# Designing a minibinder for a mussel fibrinogen-domain protein

A tryptophan, set in a loop near a largely hydrophobic strand, marks this site on a fibrinogen C-terminal domain-containing protein from Mytilus galloprovincialis. Nothing here is measured in a lab: both the structures and the effects of mutations are computed.

Target sequence, possibly one domain of the protein: MWNEIPAFYPHIGRRFHLRSRFIDNWGKVKLVKLELFKSNKRVMWLTFNGKNTNSMNWFDKNNLVDSSFNDLAPCSTFNFFSIDGHVIKNSLGRRFFINRSYHGCAQDYGWFVIADTYRYCSWEKRGPEPVFIYTRNQSSRNYNQDANTAETMVISVLMDI

Starting binder, 63 residues: VEVEEFLINSFSSFLALFRDVIREFAREADDDDRRRRRRALLRISLTPDRNRRLRVRVEFRPR

Co-folded model of the target and the binder:
């Protein structure tokens, strides 16, 4: 599903003329950072080791270097979903999901999630899709009671060349 | 510093754009024949709006 590249991207003709220039060169990536902003203020961040990854698999608990959360460690997570996310009834639900535990919508605990098209829980429906959701107080908390939404997500890629 | 903005309709389109931008970013760094030991930073920002569209801003900052 995530391998799909929209055919409507308007430079398809340029791909025929420039196909030698479209070589995937993720191998030079050293770090990938994901940040959330609200009111021009950084409210959450995650840093990942990008070495030996590709553009689709860098978001993984084994690549996590550090974060803005005080209690996020790879061993403390129940789920750590990559860019692929969950496909439910031909729709994408949660992407970049880092949770601690599941016990239904009222008792889902974790740190960060992007809620996409399939939003089953009411706390996922807090704005225009996709919804960038992070938990308060820099710690794992109940998504239903103690989560905020962010306005902008930024992915930063550092290449050592 | 270069900055480009795009308006797209889905998160899947954003991920496709992300891949394409990474390819161009990496290729541009390879084409630089000046010196080694350079670092480059690419920032890609995604902001949903109320019109069910996604505003994407791409910044390239050579270091």

The binder's helix lies against that tryptophan, target W26, and its second strand pairs with the target strand from M153 to I161. All mutations are in the binder. Each variant is compared with the parent sequence, meaning the best design so far.

## 1. I22V/D30E

In the binder's helix, I22 packs against target W26 and V157, while D30 has no steady contact. Would I22V/D30E be a step backward?

Prediction: No, more like standing still, so the parent sequence stays. The shorter V22 keeps W26 but loses V157, and the longer E30 forms a salt bridge with target K28. Loss and gain may cancel.

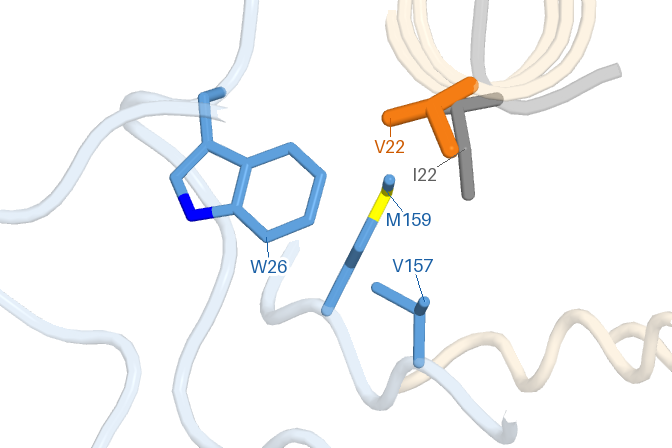
I22V beside target W26, V157 and M159, with the old side chain gray, the new one orange and target residues blue. The close-ups each come from a single predicted structure, whose polar contacts are dashed; only those that persist from model to model count as bonds in the text.

## 2. R23A/S45T

Helix residue R23 rests on target D24, and strand residue S45 grazes target T152, M153 and V154. Statement: R23A/S45T would impair recognition. True?

Prediction: Not true; recognition would improve, and both mutations carry forward. A23 only brushes the target loop, while T45 packs against target V154, plausibly helped by its added methyl group. The pose also shifts, and binder R52 gains a salt bridge with target E129, so the credit cannot be divided.

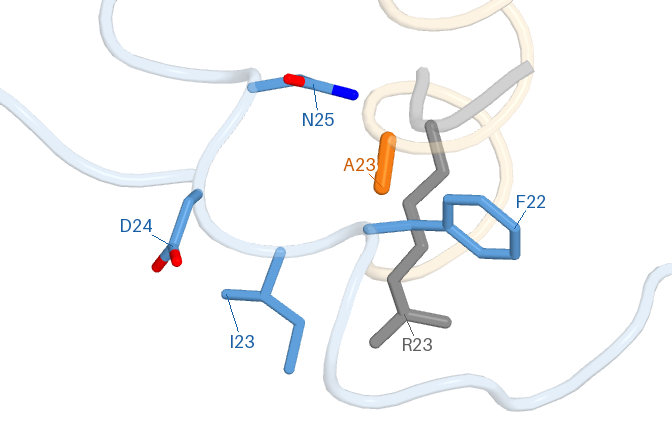
R23A with target F22, I23, D24 and N25.

## 3. I8V/A16E

Neither I8, in the binder's first strand, nor A16, in its helix, has a steady target contact. Should I prioritize I8V/A16E?

Prediction: Yes, binding rises, and this becomes the parent sequence. V8 packs against target Y9, and E16 makes a hydrogen bond to it involving the backbone. Engaging this tyrosine may explain the gain, through either mutation or both.

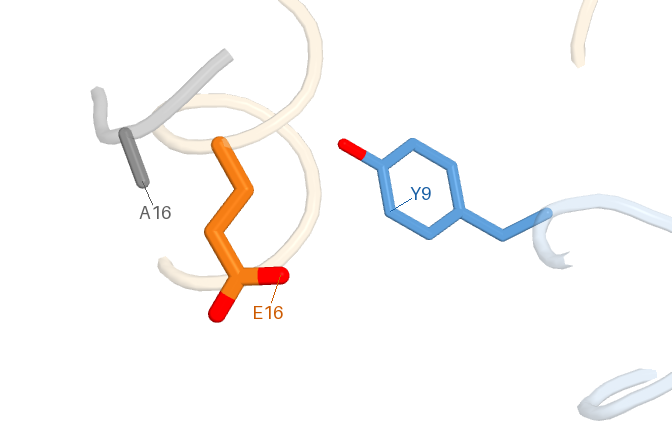
A16E with target Y9.

## 4. N9W/R52Q

Binder loop residue N9 grazes target E4, and R52, in the third strand, forms a salt bridge with target E129. Does N9W/R52Q confer improved recognition?

Prediction: No, recognition worsens. W9 finds no steady partner, and neutral Q52 only skims target P128 and E129. The bridge is gone, but a large aromatic side chain with nowhere to pack could equally be responsible.

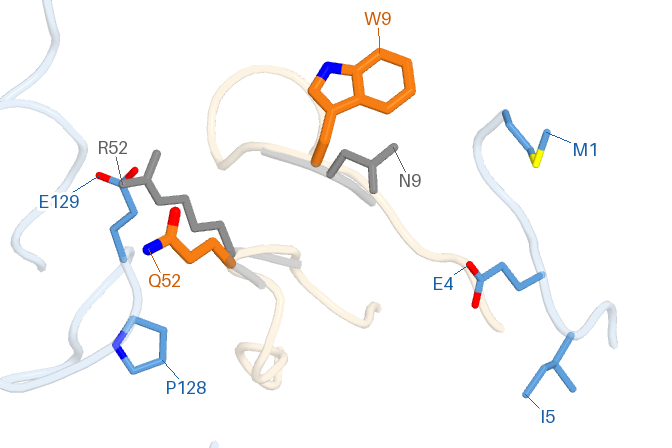
N9W/R52Q with target M1, E4, I5, P128 and E129.

## 5. L17I/R53M

Helix residue L17 packs against target Y9, with a backbone hydrogen bond too; R53, in the third strand, has no steady contact. Would L17I/R53M be a step backward?

Prediction: Yes, binding worsens. I17 leaves Y9 and just brushes target I12, M53 finds no partner, and binder F18 loses target I155. Isoleucine branches close to the backbone and may sit less well in this helix.

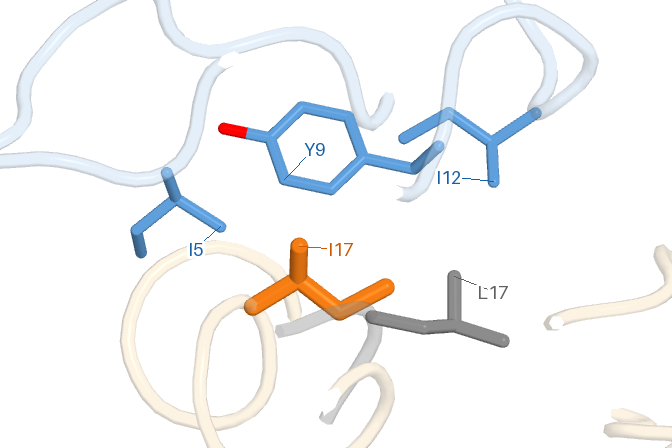
L17I with target I5, Y9 and I12.

## 6. R39K/R52L

Strand residue R39 packs against target L158, near the like charge of target K30, while R52 pairs with target E129. Statement: R39K/R52L would impair recognition. True?

Prediction: True, and severely. K39 remains near K30 but loses L158, and L52 exchanges the salt bridge for packing on target P128. Keeping the repulsion while giving up packing may hurt, though these contacts hardly explain so large a drop.

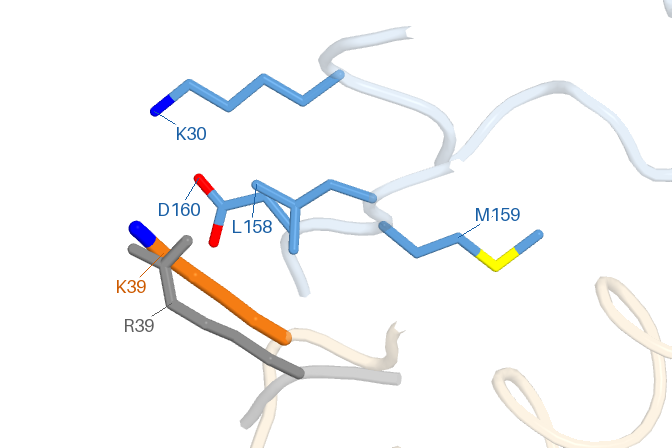
R39K with target K30, L158, M159 and D160.

## 7. E4Y/R38V

E4, in the binder's first strand, has no steady contact, and R38 pairs backbone to backbone with target I161. Should I prioritize E4Y/R38V?

Prediction: No particular reason; binding is about unchanged. Y4 packs against target I12 and hydrogen-bonds to target R15, which also gains salt bridges with binder E2 and E24. V38 keeps the backbone pairing. More contacts need not mean a better design.

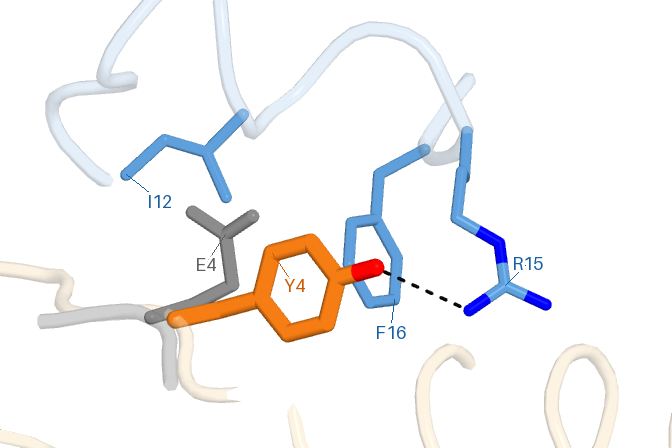
E4Y with target I12, R15 and F16.

## 8. V21T/E24Y

In the helix, V21 has no steady contact and E24 leans on target F16. Does V21T/E24Y confer improved recognition?

Prediction: No; recognition is essentially unaffected. The pose shifts, T21 finds no partner, and Y24 merely grazes target E4. The contact with F16 seems dispensable.

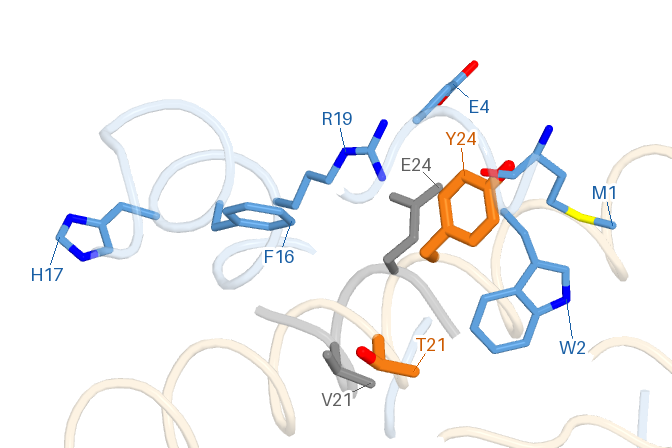
V21T/E24Y with target M1, W2, E4, F16, H17 and R19.

## 9. D20H/L46E

Helix residue D20 hydrogen-bonds to target Y9 and touches target L18. Strand residue L46 meets target M153 through both backbone pairing and packing. Would D20H/L46E be a step backward?

Prediction: Yes, binding worsens sharply, and no reliable pose emerges. Placing a charge against hydrophobic M153 is a plausible cause, though replacing D20 may also contribute.

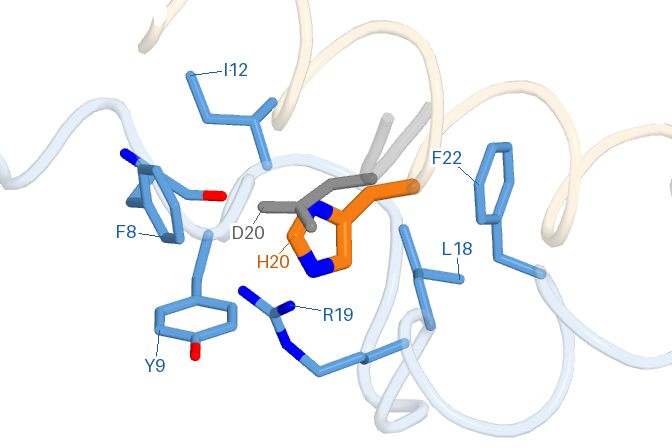
D20H with target F8, Y9, I12, L18, R19 and F22.

## 10. L46M/R53Y

Binder L46 packs against and pairs with target M153, while R53 has no steady contact. Statement: L46M/R53Y would impair recognition. True?

Prediction: True, by a large margin. M46 keeps M153 and adds target F132, and Y53 brushes target F8. Elsewhere contacts come and go, with binder L17 losing target Y9 and binder R39 losing target L158. Position 46 may need leucine's shape, but the contacts leave the drop unexplained, and R53Y could share the blame.

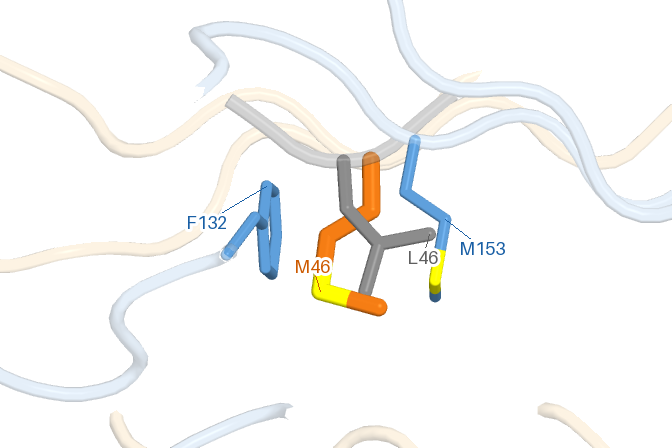
L46M with target F132 and M153.

## 11. L17F/L42Q

Helix residue L17 contacts target Y9, and strand residue L42 pairs with the backbone of target V157. Should I prioritize L17F/L42Q?

Prediction: No, deprioritize it; binding falls. F17 moves to target F22, and Q42 keeps the pairing. The pose shifts, separating binder F18 from target I155 and binder R38 from target I161. A bulkier helix residue or a polar strand residue may disturb how the binder sits.

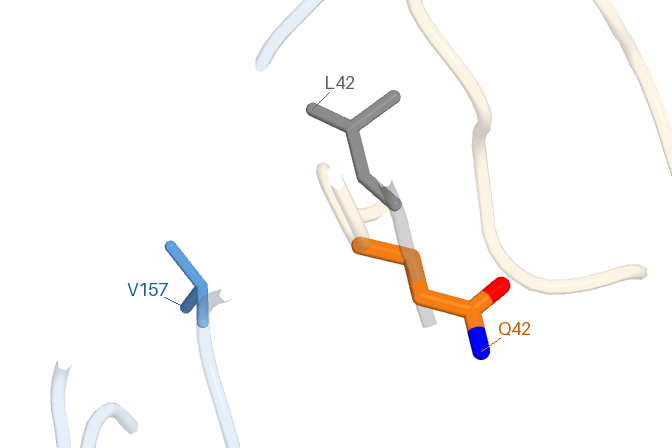
L42Q with target V157.

## 12. S13E/I44F

Helix residue S13 grazes target Y9, and strand residue I44 pairs with the backbone of target I155. Does S13E/I44F confer improved recognition?

Prediction: Yes, recognition improves greatly, and both mutations join the parent sequence. E13 has no steady contact, and F44 keeps the same pairing. Elsewhere, binder F18, R19 and A23 gain target W58, S55 and N25 respectively, while binder L17 lets go of Y9. The benefit looks indirect, perhaps a better-seated helix, and neither mutation is isolated.

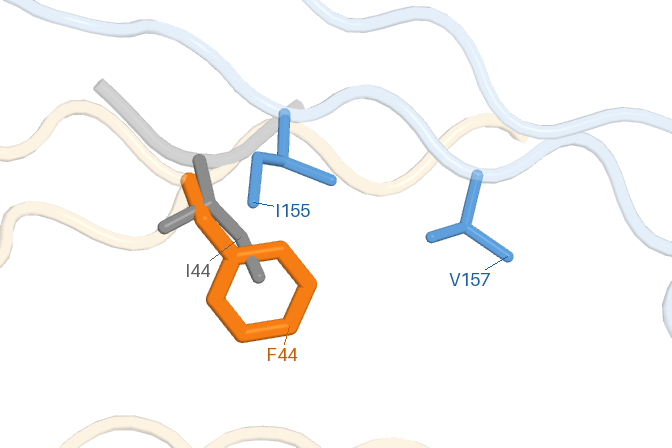
I44F with target I155 and V157.

## 13. R39M/R52Y

Binder R39 now packs against target L158 and forms a salt bridge with target D160; R52 forms one with target E129. Would R39M/R52Y be a step backward?

Prediction: No, binding holds about level. M39 lies against target K30, L158, M159 and D160, and Y52 against E129. Packing may compensate for the lost bridges, or they may contribute little.

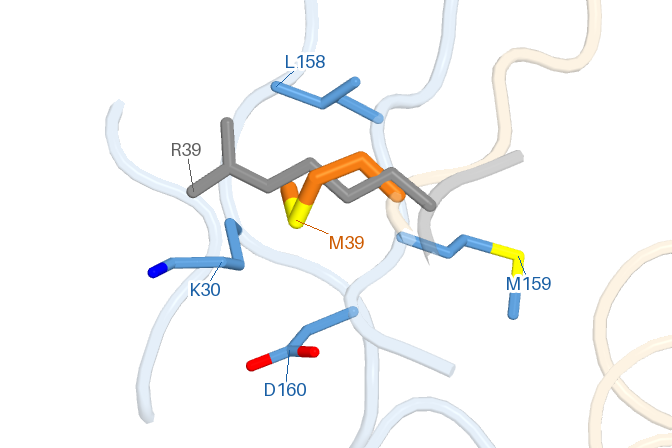
R39M with target K30, L158, M159 and D160.

## 14. S12G/R52A

Helix residue S12 hydrogen-bonds to target R95, and binder R52 pairs with target E129. Statement: S12G/R52A would impair recognition. True?

Prediction: Not true; recognition stays steady. G12 and A52 only graze their former partners. Neither polar interaction appears essential in this parent sequence, which cautions against blaming R52 alone in variants 4 and 6.

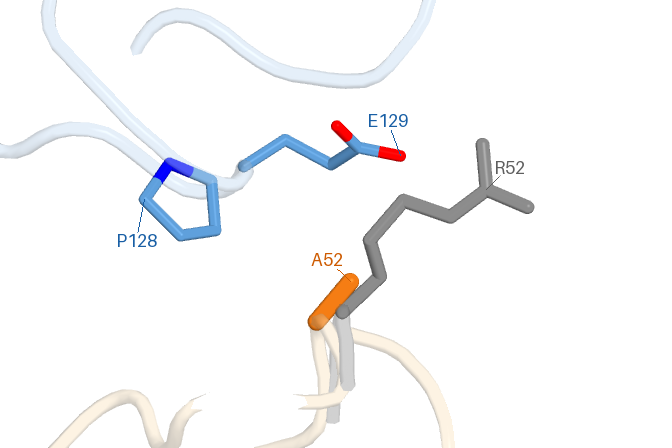
R52A with target P128 and E129.

## 15. V21I/E24R

Helix residues V21 and E24 both rest on target F16. Should I prioritize V21I/E24R?

Prediction: There is little reason to; binding is much the same. Neither new residue holds a steady contact, and binder F25 loses target M159. As in variant 8, these positions seem tolerant, here even of a charge reversal.

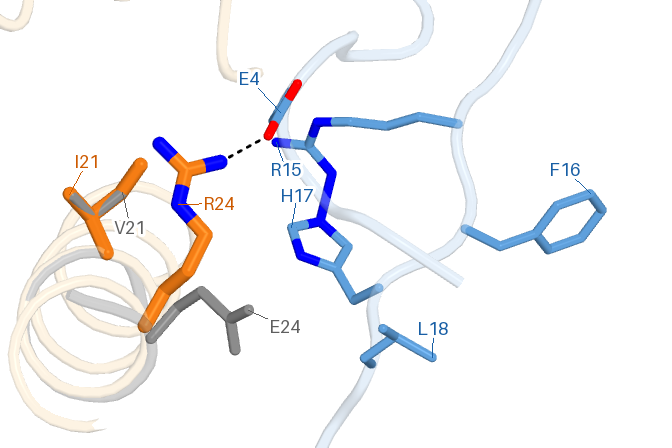
V21I/E24R with target E4, R15, F16, H17 and L18.

## 16. E5D/L7I

In the binder's first strand, E5 brushes target I5 and L7 brushes target W2. Does E5D/L7I confer improved recognition?

Prediction: No; recognition hardly changes. D5 has no steady partner, and I7 just reaches target F8. Conservative swaps at such marginal contacts probably have little to alter.

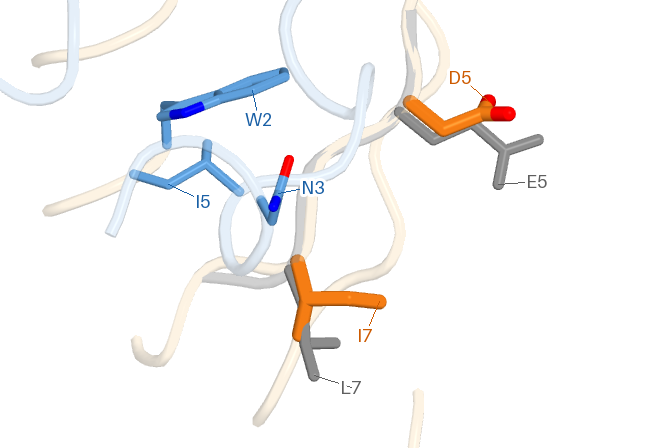
E5D/L7I with target W2, N3 and I5.

## 17. L7F/F44M

Binder L7 grazes target W2, and F44 pairs with the backbone of target I155. Would L7F/F44M be a step backward?

Prediction: Yes, binding weakens. F7 finds no steady contact, M44 keeps the pairing, and binder R52 loses target E129, a loss that variant 14 suggests is tolerable. Flexible methionine may support the interface less well, or F7 may fit poorly.

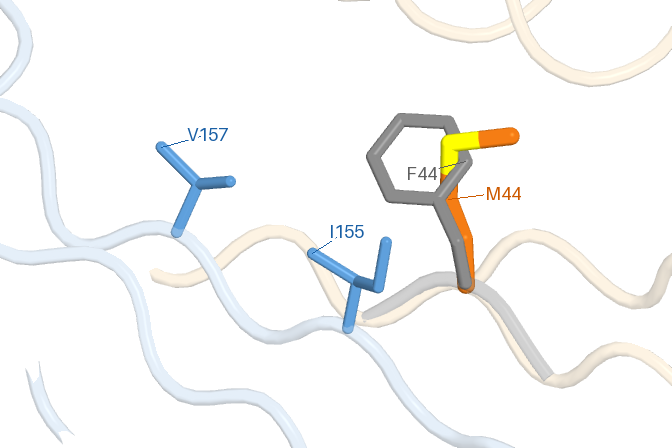
F44M with target I155 and V157.

## 18. F44E/T47H

Along the binder's second strand, F44 pairs with target I155 and T47 packs against target T152. Statement: F44E/T47H would impair recognition. True?

Prediction: True, and heavily, with no dependable pose. Glutamate probably suits these hydrophobic surroundings badly, although the bulkier H47 cannot be cleared.

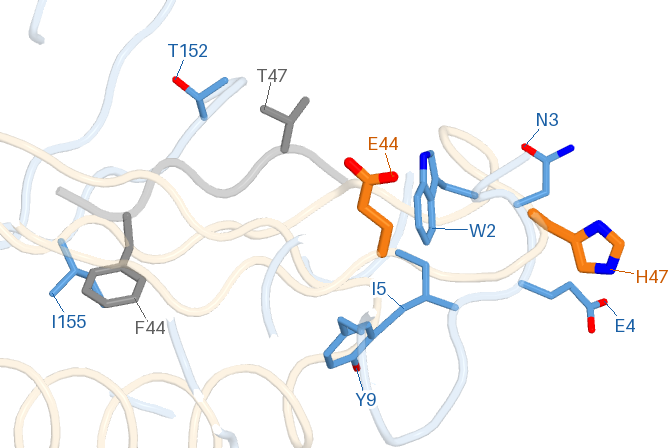
F44E/T47H laid onto the parent sequence's pose, with target W2, N3, E4, I5, Y9, T152 and I155.

## 19. A40L/F44L

Strand residue A40 pairs with the backbone of target M159 and touches target I161; F44 pairs with target I155. Should I prioritize A40L/F44L?

Prediction: No particular reason; binding stays about the same. The pose shifts, both pairings persist, and L40 adds packing against M159. Position 44 may not require a ring, unless L40 is making up for its loss.

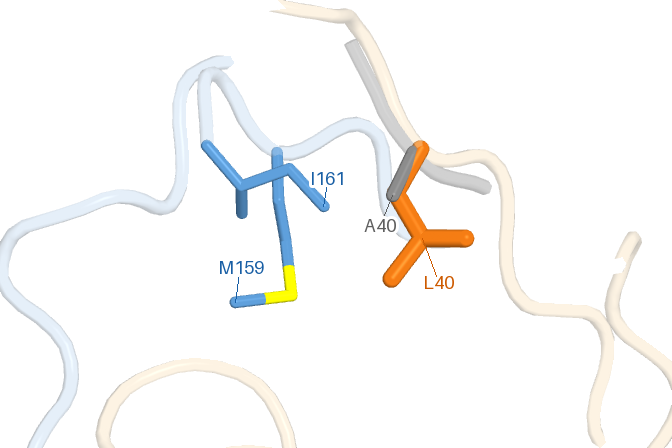
A40L with target M159 and I161.

## The best design

Variant 12 is the overall best, carrying I8V, S13E, A16E, R23A, I44F and S45T. It is predicted to bind far better than the start, with a confidently modelled interface.

Final sequence: VEVEEFLVNSFSEFLELFRDVIAEFAREADDDDRRRRRRALLRFTLTPDRNRRLRVRVEFRPR

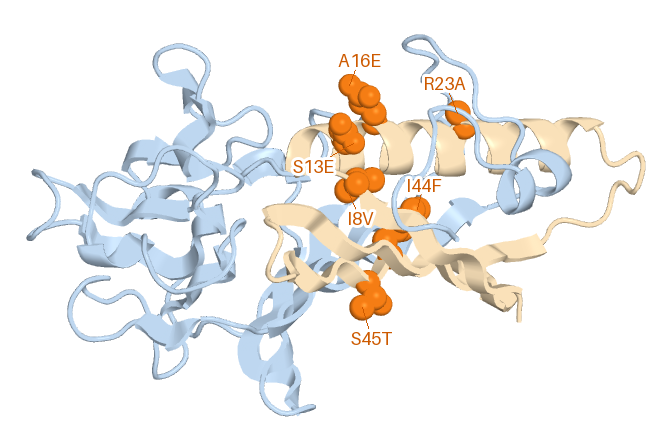
The final complex, with the target pale blue, the binder pale orange and side chains that differ from the start as orange spheres.

## What this target wants

The predictions favor a binder strand whose positions 38, 40, 42, 44 and 46 pair with target I161, M159, V157, I155 and M153. They favor phenylalanine or perhaps leucine at 44, leucine at 46, and threonine at 45 against target V154.

The modelled helix supplies hydrophobic packing. Binder F11 sits among target R95, F96, I114, P130 and M153, and binder F18 among target W26, W58, I155 and V157, though neither is tested by mutation. Binder position 22 meets target W26 with isoleucine or valine. Positions 12, 21 and 24 look tolerant, as does 52 in the final design.

The predictions argue against glutamate at 44 or 46, and more tentatively against methionine at either, glutamine at 42, lysine at 39 and replacing L17. Every variant changes two residues, so each preference is an inference from paired mutations.